A protein surface crowded with carboxylates is awkward to bind: each acidic group that a partner covers gives up water and needs a charge or hydrogen bond in return. The site considered here, on an HTH arsR-type domain-containing protein from Bacillota, mixes such groups with exposed nonpolar side chains. The binder is an antibody Fv. All structures and binding outcomes below are computational estimates, and none has been measured.

Target sequence: MTIEYKTYAKCLKVLSDETRLEIMDLLSEGEMCACALLDQFSITQPTLSYHMKMMKDCGLVDSRKDGIWVKYSVNHEKLDELKDFFQTMAKQSTTV

Starting antibody: VH: QVQLQQSGPRLVRPSQTLSLTCAISGDSISRKVNIWSWIRQSPSRGLEWLGRTLYRSSWRNEYAVSVKSRITVNPDTSRNQFTLQLNSVTPEDTALYYCARFKYGDRPAAFDYWGQGTLVTVSS VL: QSALTQPASVSGSPGQSITISCTGTSSVGVDIDSVTWYQQHPDKAPKVLLYYVSIRASGVSSRFSGSKSGNTASLTISGLQAEDQADYHCSSRGSSGIRVFGGGTKLTVL

Residues are numbered sequentially along each chain, without an antibody numbering scheme. At the start, heavy-chain Lys32 forms salt bridges with target Asp25 and Glu29, and heavy-chain Arg56 lies against target Leu26 and Phe41. Light-chain Arg93 and Arg99 pair with target Asp39. Heavy-chain Tyr104 covers target Met32, Ala36 and Gln40, while light-chain Tyr52 and Ile55 rest on target Trp69. Each mutant is built on the best design so far, the incumbent, and compared with it.

Predicted binding by the heavy-chain R107E mutant surpasses that of the starting design. The arginine, in CDR-H3, only grazes target Cys33, and the glutamate makes no lasting contact. Elsewhere, light-chain Arg93 gains a hydrogen bond to the backbone of target Cys35. Adding negative charge is an unexpected way to suit an acidic site, so the benefit is probably indirect. R107E is carried forward.

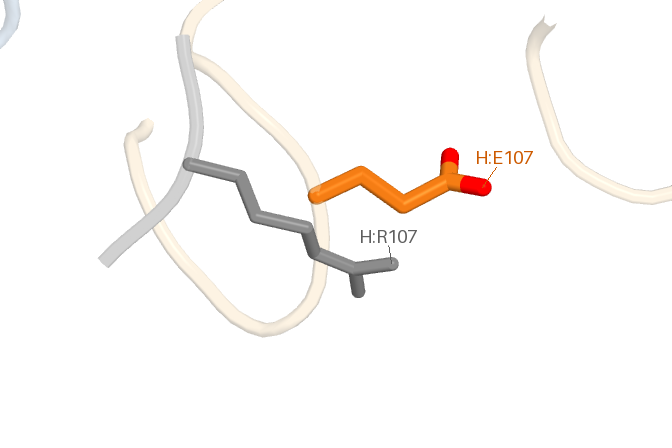
Heavy-chain R107E, with the old side chain gray and the new one orange; target residues, blue in these close-ups, are too distant to appear here. Each close-up shows one of several predicted models, with close polar atoms joined by dashes; some don't hold up in repeat predictions, and the text doesn't count them.

What is modeled next is heavy-chain R52S with R56Q, and the pair appears to impair binding severely. In the incumbent's CDR-H2, Arg52 hydrogen-bonds to the backbone of target Asp39, while Arg56 touches target Leu26 and hydrogen-bonds to Gln40. The mutant cannot be placed reliably on the target. Lost positive charge is a plausible cause, but this comparison cannot divide the blame.

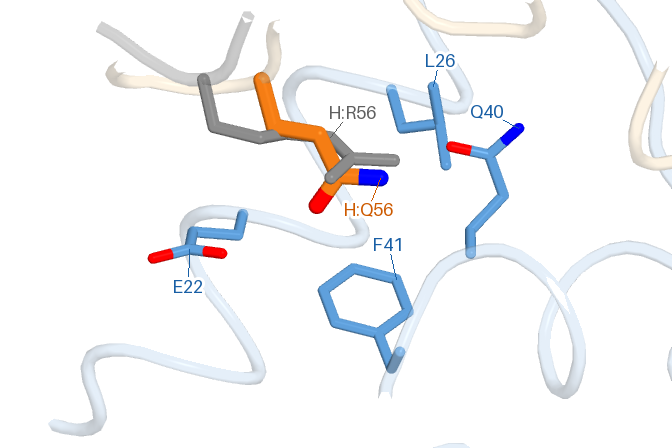
Heavy-chain R56Q, laid onto the incumbent's pose, with target Glu22, Leu26, Gln40 and Phe41.

The thing to know about heavy-chain R56V is that it weakens the predicted interaction. Valine keeps contact with target Leu26 and also meets Glu22, but cannot hydrogen-bond to Gln40. Heavy-chain Val33 and Ile35 lose that glutamine too, although heavy-chain Tyr104 picks it up. Nonpolar contact seems to replace only part of what arginine offers.

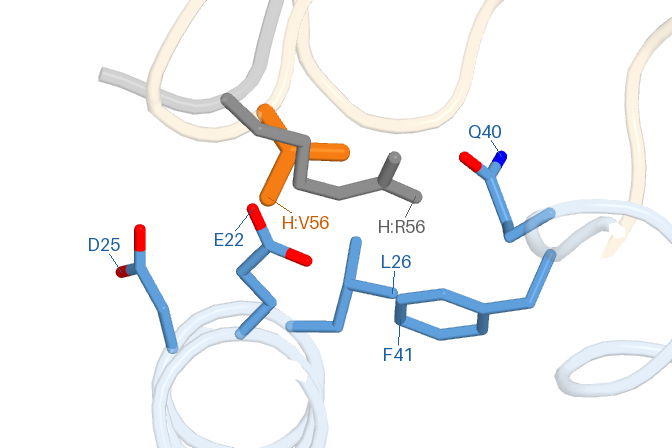
Heavy-chain R56V with target Glu22, Asp25, Leu26, Gln40 and Phe41.

Relative to the incumbent, heavy-chain R56Y with Y104F is predicted to strongly disfavor complex formation. Position 56 loses its charge, and position 104, whose ring lies over target Met32, Cys33 and Ala36, loses its hydroxyl. No dependable bound structure emerges, so neither new ring can be assigned contacts or sole responsibility.

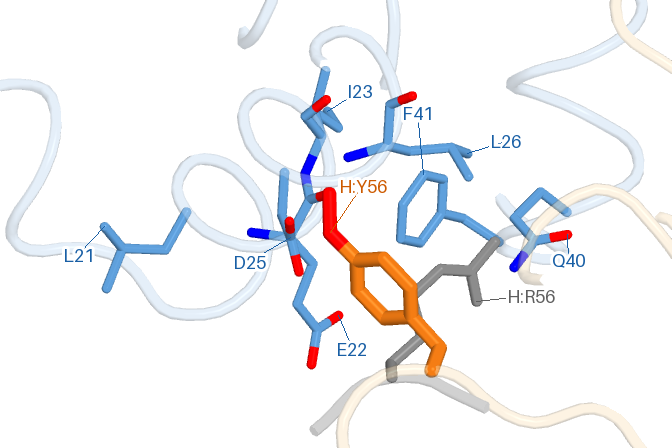
Heavy-chain R56Y among target residues including Glu22, Asp25, Leu26 and Gln40.

A quick look at heavy-chain I35Q: it seems to hurt modeled binding. This CDR-H1 isoleucine rests against target Gln40. Glutamine instead hydrogen-bonds to the backbone of target Asp39, and heavy-chain Arg52 loses its own bond to that backbone. The new bond may simply displace an existing one, leaving nothing to pay for the lost packing.

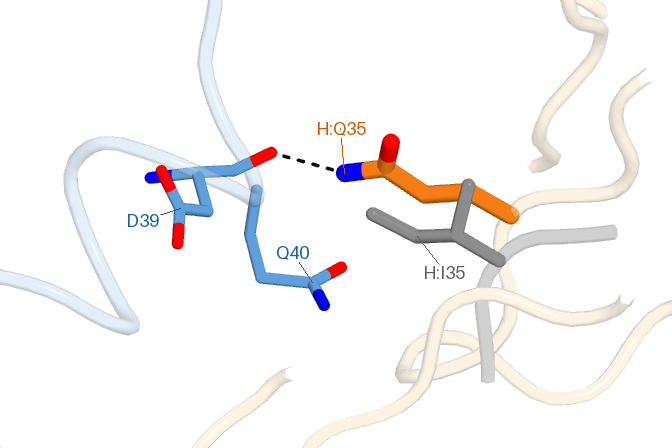
Heavy-chain I35Q beside target Asp39 and Gln40.

The mutant carrying light-chain G94L and G97V is predicted to bind far less strongly than the incumbent. In CDR-L3, Gly94 has no persistent target contact and Gly97 only brushes target Leu38 and Asp39. The mutant's placement is uncertain. Glycine allows tight turns and close approaches, so added bulk at either position could distort the loop that presents light-chain Arg93 and Arg99.

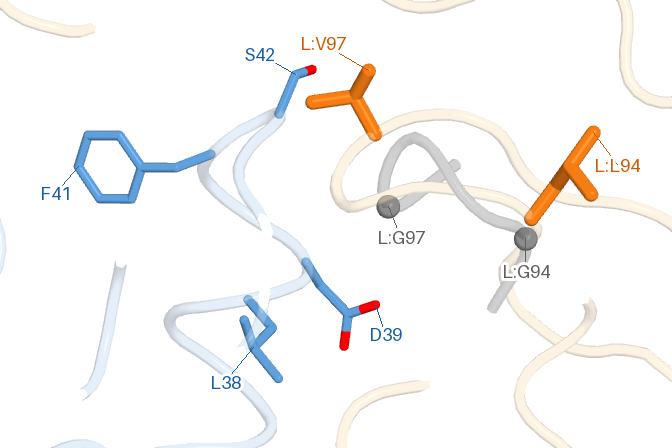
Light-chain G94L and G97V, laid onto the incumbent's pose, with target Leu38, Asp39, Phe41 and Ser42.

Computed binding by the light-chain R93Y mutant trails that of the incumbent by a wide margin. Arg93 forms a salt bridge with target Asp39, leans on Leu38 and hydrogen-bonds to the backbone of Cys35. With tyrosine, no convincing complex is found. A neutral, rigid ring probably cannot supply the same combination of charge, reach and hydrogen bonding.

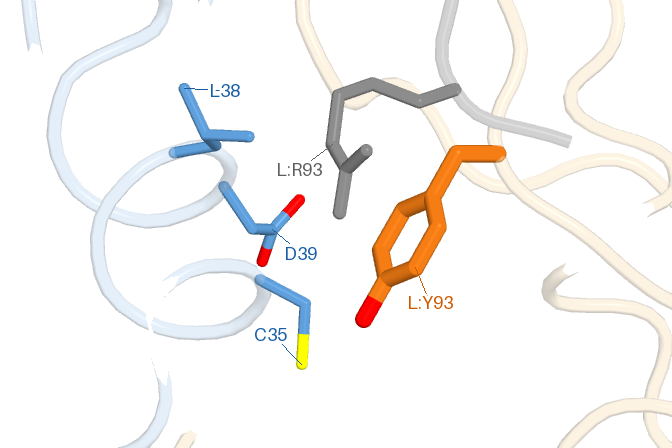
Light-chain R93Y with target Cys35, Leu38 and Asp39.

Modeled in this case is light-chain R99S, which appears to impair binding. The salt bridge to target Asp39 disappears, and the short serine finds no replacement partner. The antibody shifts, gaining a salt bridge between heavy-chain Arg31 and target Glu29 while its contacts around target Asp39 and Gln40 rearrange. This suggests that Arg99 helps set the binding orientation as well as balancing charge.

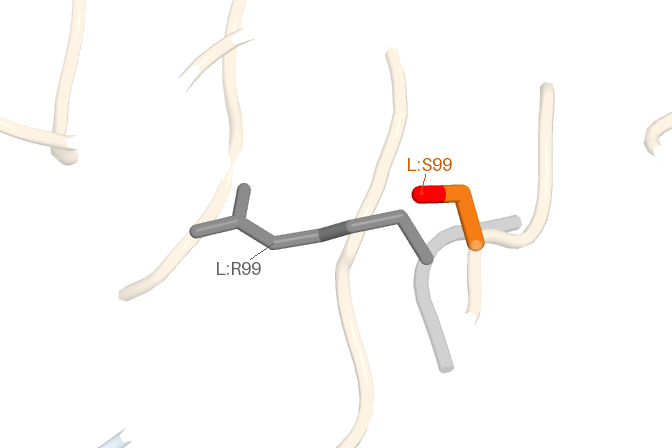
Light-chain R99S, with the old binder laid onto the new pose and no target residue near enough to draw.

The main point about heavy-chain F102N is that it weakens the computed interaction. The CDR-H3 phenylalanine lies against target Asp39, whereas asparagine holds no steady contact. A new salt bridge between heavy-chain Asp106 and target Lys71 does not make up the difference. The ring may help by shielding the salt bridges of Asp39 from water.

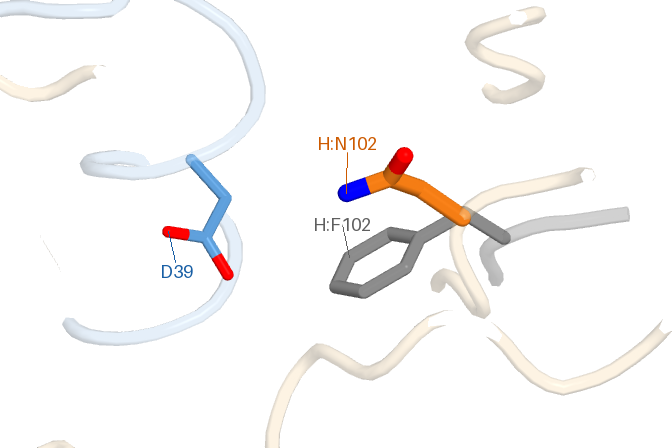
Heavy-chain F102N beside target Asp39.

Compared with the incumbent, heavy-chain Y104R with light-chain S96M seems to disfavor the modeled complex. Arg104 retains contact with target Met32 and hydrogen-bonds to the backbone of Glu31, but gives up Cys33 and Ala36. Light-chain Ser96 only skims target Ser42 and Ile43, while the methionine bonds to Ser42 through its own backbone. Poorer coverage of the nonpolar patch could explain the loss, though the mutations are not separated.

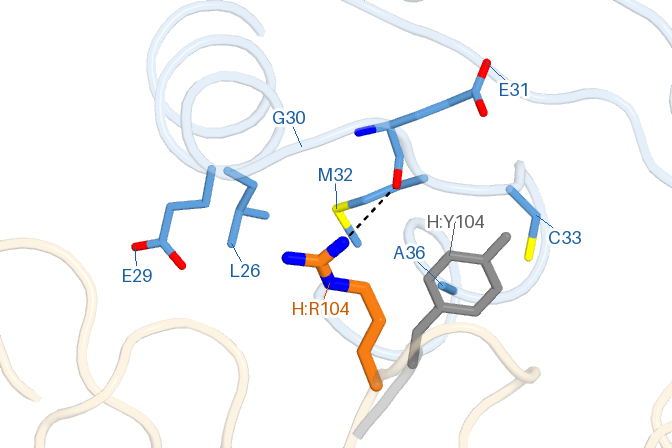
Heavy-chain Y104R with target residues including Glu31, Met32, Cys33 and Ala36.

It seems from the prediction that the heavy-chain Y104E and P108F mutant binds less strongly than the incumbent. Glu104 keeps target Ala36 but leaves Met32 and Cys33, and brings its negative charge up against Asp39. Pro108 has a marginal contact with target Trp69, and phenylalanine has no stable one. Repulsion and lost packing are likely costs, although replacing proline may also alter the loop.

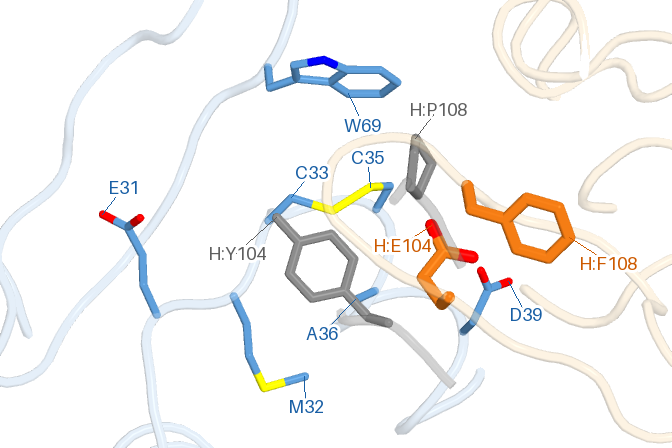
Heavy-chain Y104E and P108F with target residues including Met32, Ala36, Asp39 and Trp69.

Predicted binding by the light-chain I32L mutant falls short of the incumbent's. Neither side chain at this CDR-L1 position steadily touches the target, so direct contacts do not explain the result. Light-chain Arg93 does lose its hydrogen bond to the backbone of target Cys35, hinting that the isoleucine supports the interface from behind.

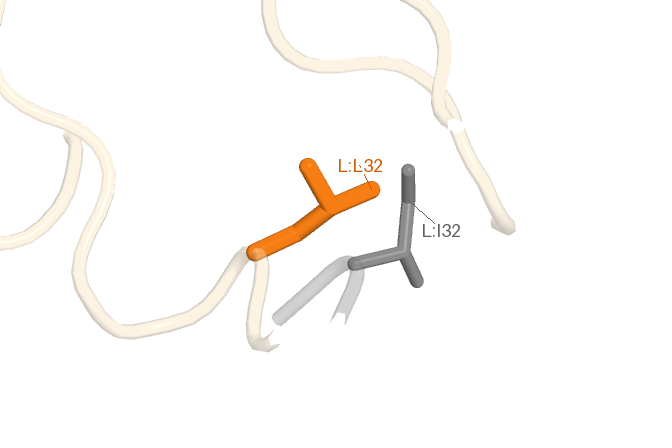
Light-chain I32L, with no target residue close enough to be shown.

What is modeled here is heavy-chain R56W, and it appears to impair binding. Tryptophan spreads over target Leu26, Gln40 and Phe41, but lacks arginine's charge and loses the hydrogen bond to Gln40. The antibody moves, and heavy-chain Lys32 no longer packs against target Asp25. As with valine, nonpolar contact seems an incomplete substitute beside this acidic helix.

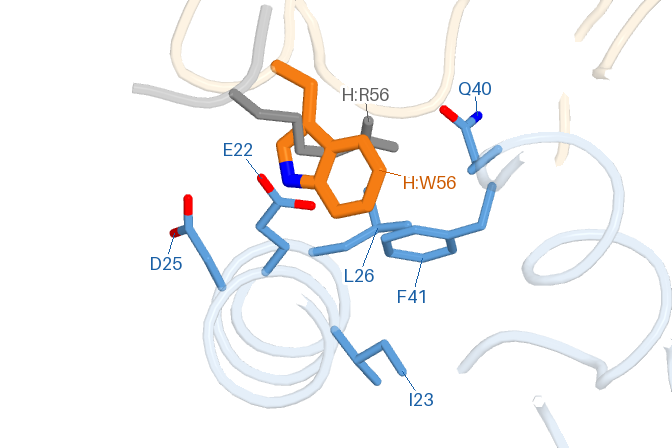
Heavy-chain R56W with target residues including Glu22, Leu26, Gln40 and Phe41.

The thing to know about heavy-chain R56Q alone is that it greatly weakens the predicted interaction. Arginine's contacts with target Leu26 and Gln40 give way to no trustworthy arrangement at all. Glutamine can donate hydrogen bonds, so that ability alone seems insufficient here. This mutation could account for the earlier result with heavy-chain R52S, whose own effect remains unknown.

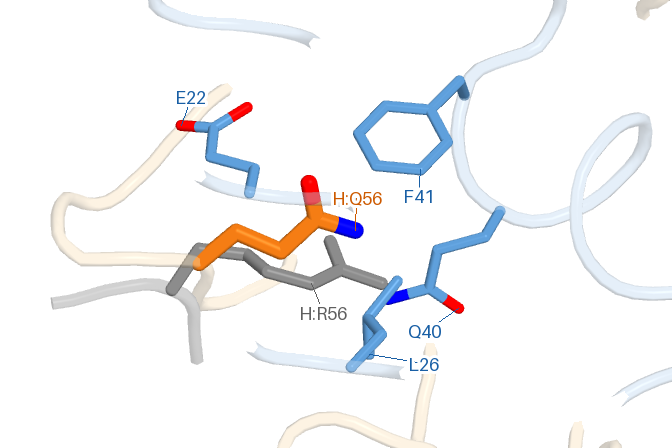
Heavy-chain R56Q with target Glu22, Leu26, Gln40 and Phe41.

Relative to the incumbent, heavy-chain R56S with F102K is expected to disfavor complex formation sharply. The pair removes the arginine that meets target Leu26 and Gln40 and the ring that covers Asp39, and the bound geometry is left unresolved. Net charge is unchanged, which suggests that the placement of charge and the packing around it matter beyond the total.

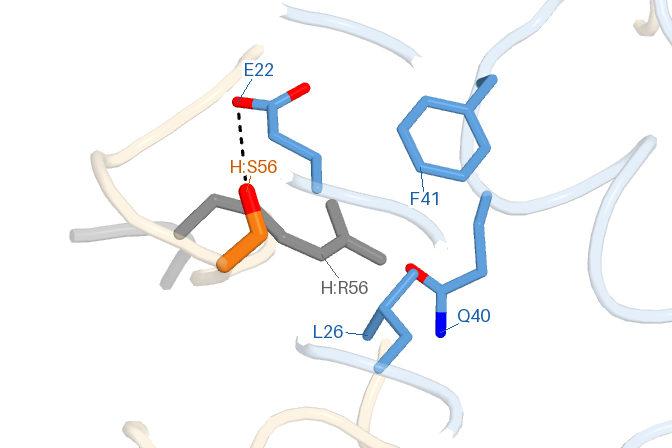
Heavy-chain R56S with target Glu22, Leu26, Gln40 and Phe41.

The mutant with heavy-chain Y104L and light-chain I55T is predicted to bind more strongly than the incumbent. Leucine keeps the tyrosine's contacts with target Met32 and Ala36 but releases Cys33, whose backbone now hydrogen-bonds to that of heavy-chain Gly105. In CDR-L2, threonine only grazes target Trp69, against which isoleucine sits. Heavy-chain Arg31 and Val33 engage target Glu29, while Val33 and Ile35 let go of target Gln40 and heavy-chain Arg52 loses its bond to target Asp39. A smaller nonpolar residue may let CDR-H3 settle closer, but neither mutation can be credited alone. Both are carried forward.

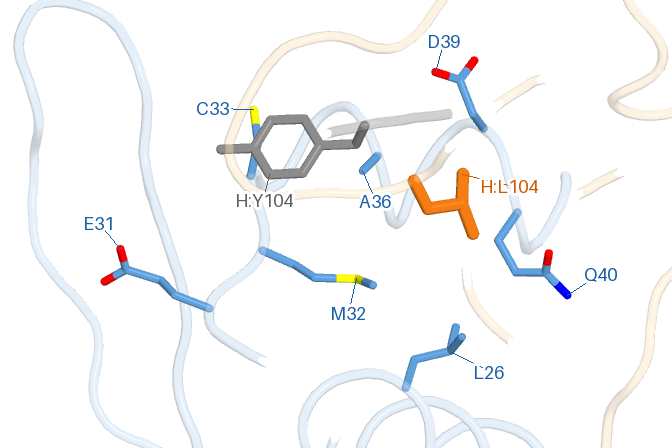
Heavy-chain Y104L with target residues including Leu26, Met32, Cys33 and Ala36.

Computed binding by the heavy-chain L54F mutant surpasses that of the new incumbent. Leucine and phenylalanine at this CDR-H2 position both make only glancing contact with target Gln40, and light-chain Tyr52 loses a hydrogen bond to target Asp39. These contacts do not explain the gain, though the ring might steady its own loop. L54F is kept.

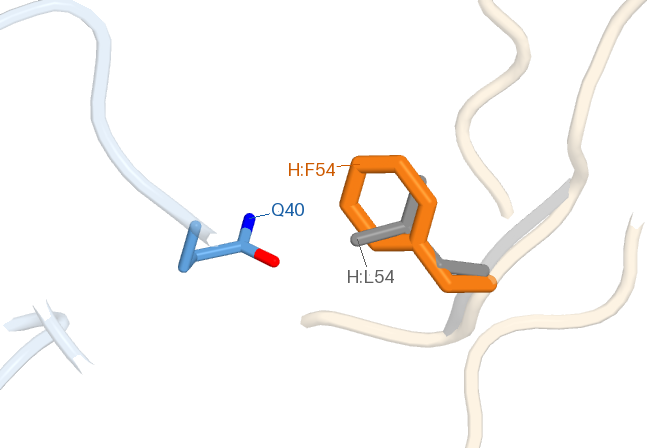
Heavy-chain L54F beside target Gln40.

Modeled in this case is heavy-chain A109Y, which appears to impair binding. The CDR-H3 alanine scarcely reaches target Asp39, whereas tyrosine presses against Cys33, Cys35 and Trp69. However, the backbones of heavy-chain Gly105 and Asp106 lose their hydrogen bonds to target Cys33 and Lys71, respectively. Disturbing the loop apparently outweighs both the added packing and the separation of Asp106 from the like-charged target Glu31. The incumbent stands.

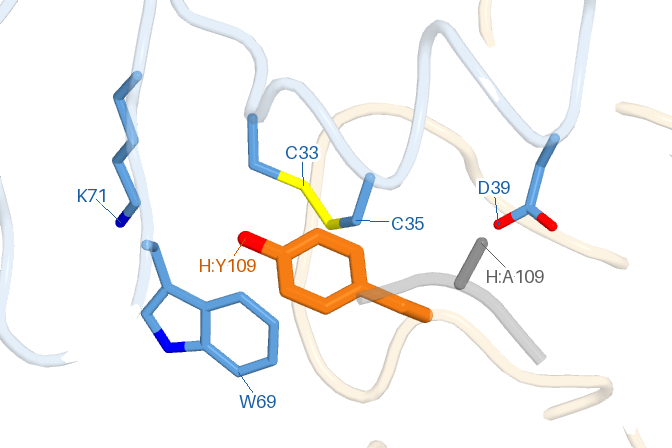
Heavy-chain A109Y with target Cys33, Cys35, Asp39, Trp69 and Lys71.

The best design overall carries heavy-chain L54F, Y104L and R107E together with light-chain I55T. Its predicted binding is far better than that of the start, and its interface is modeled with moderate confidence.

Final antibody: VH: QVQLQQSGPRLVRPSQTLSLTCAISGDSISRKVNIWSWIRQSPSRGLEWLGRTFYRSSWRNEYAVSVKSRITVNPDTSRNQFTLQLNSVTPEDTALYYCARFKLGDEPAAFDYWGQGTLVTVSS VL: QSALTQPASVSGSPGQSITISCTGTSSVGVDIDSVTWYQQHPDKAPKVLLYYVSTRASGVSSRFSGSKSGNTASLTISGLQAEDQADYHCSSRGSSGIRVFGGGTKLTVL

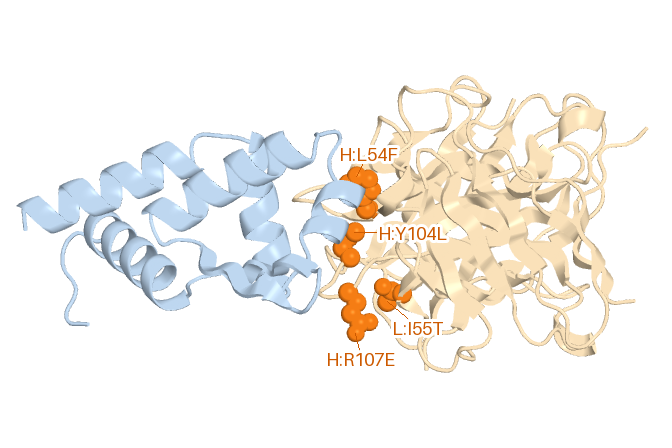
The whole final complex, with the target pale blue, the binder pale orange and the side chains that differ from the start as orange spheres.

Against this target, the predictions favor long, positively charged side chains placed at the acidic residues. Light-chain Arg93 and Arg99 pair with target Asp39, with the ring of heavy-chain Phe102 alongside. Heavy-chain Arg56, preferred over every replacement tried, combines a salt bridge to target Glu22 with packing against Leu26 and a hydrogen bond to Gln40. Heavy-chain Arg31, Lys32 and Arg60 meet target Glu29, Asp25 and Glu22, respectively, although no mutant tests them.

Over the nonpolar surface, the favored design has leucine at heavy-chain 104 covering target Leu26, Met32 and Ala36, with the caveat that this position is only ever changed alongside another. Heavy-chain Pro108 and light-chain Tyr52 cover target Cys35 and Trp69, and a small residue at heavy-chain 109 seems to preserve the backbone hydrogen bonds of CDR-H3. At the margins, the predictions prefer heavy-chain Phe54 and Glu107, and isoleucine at heavy-chain 35 and light-chain 32. They argue against trading the central arginines for neutral residues or adding bulk at the expense of backbone hydrogen bonds and, more tentatively, against charge at heavy-chain 104 or replacing the CDR-L3 glycines with larger residues.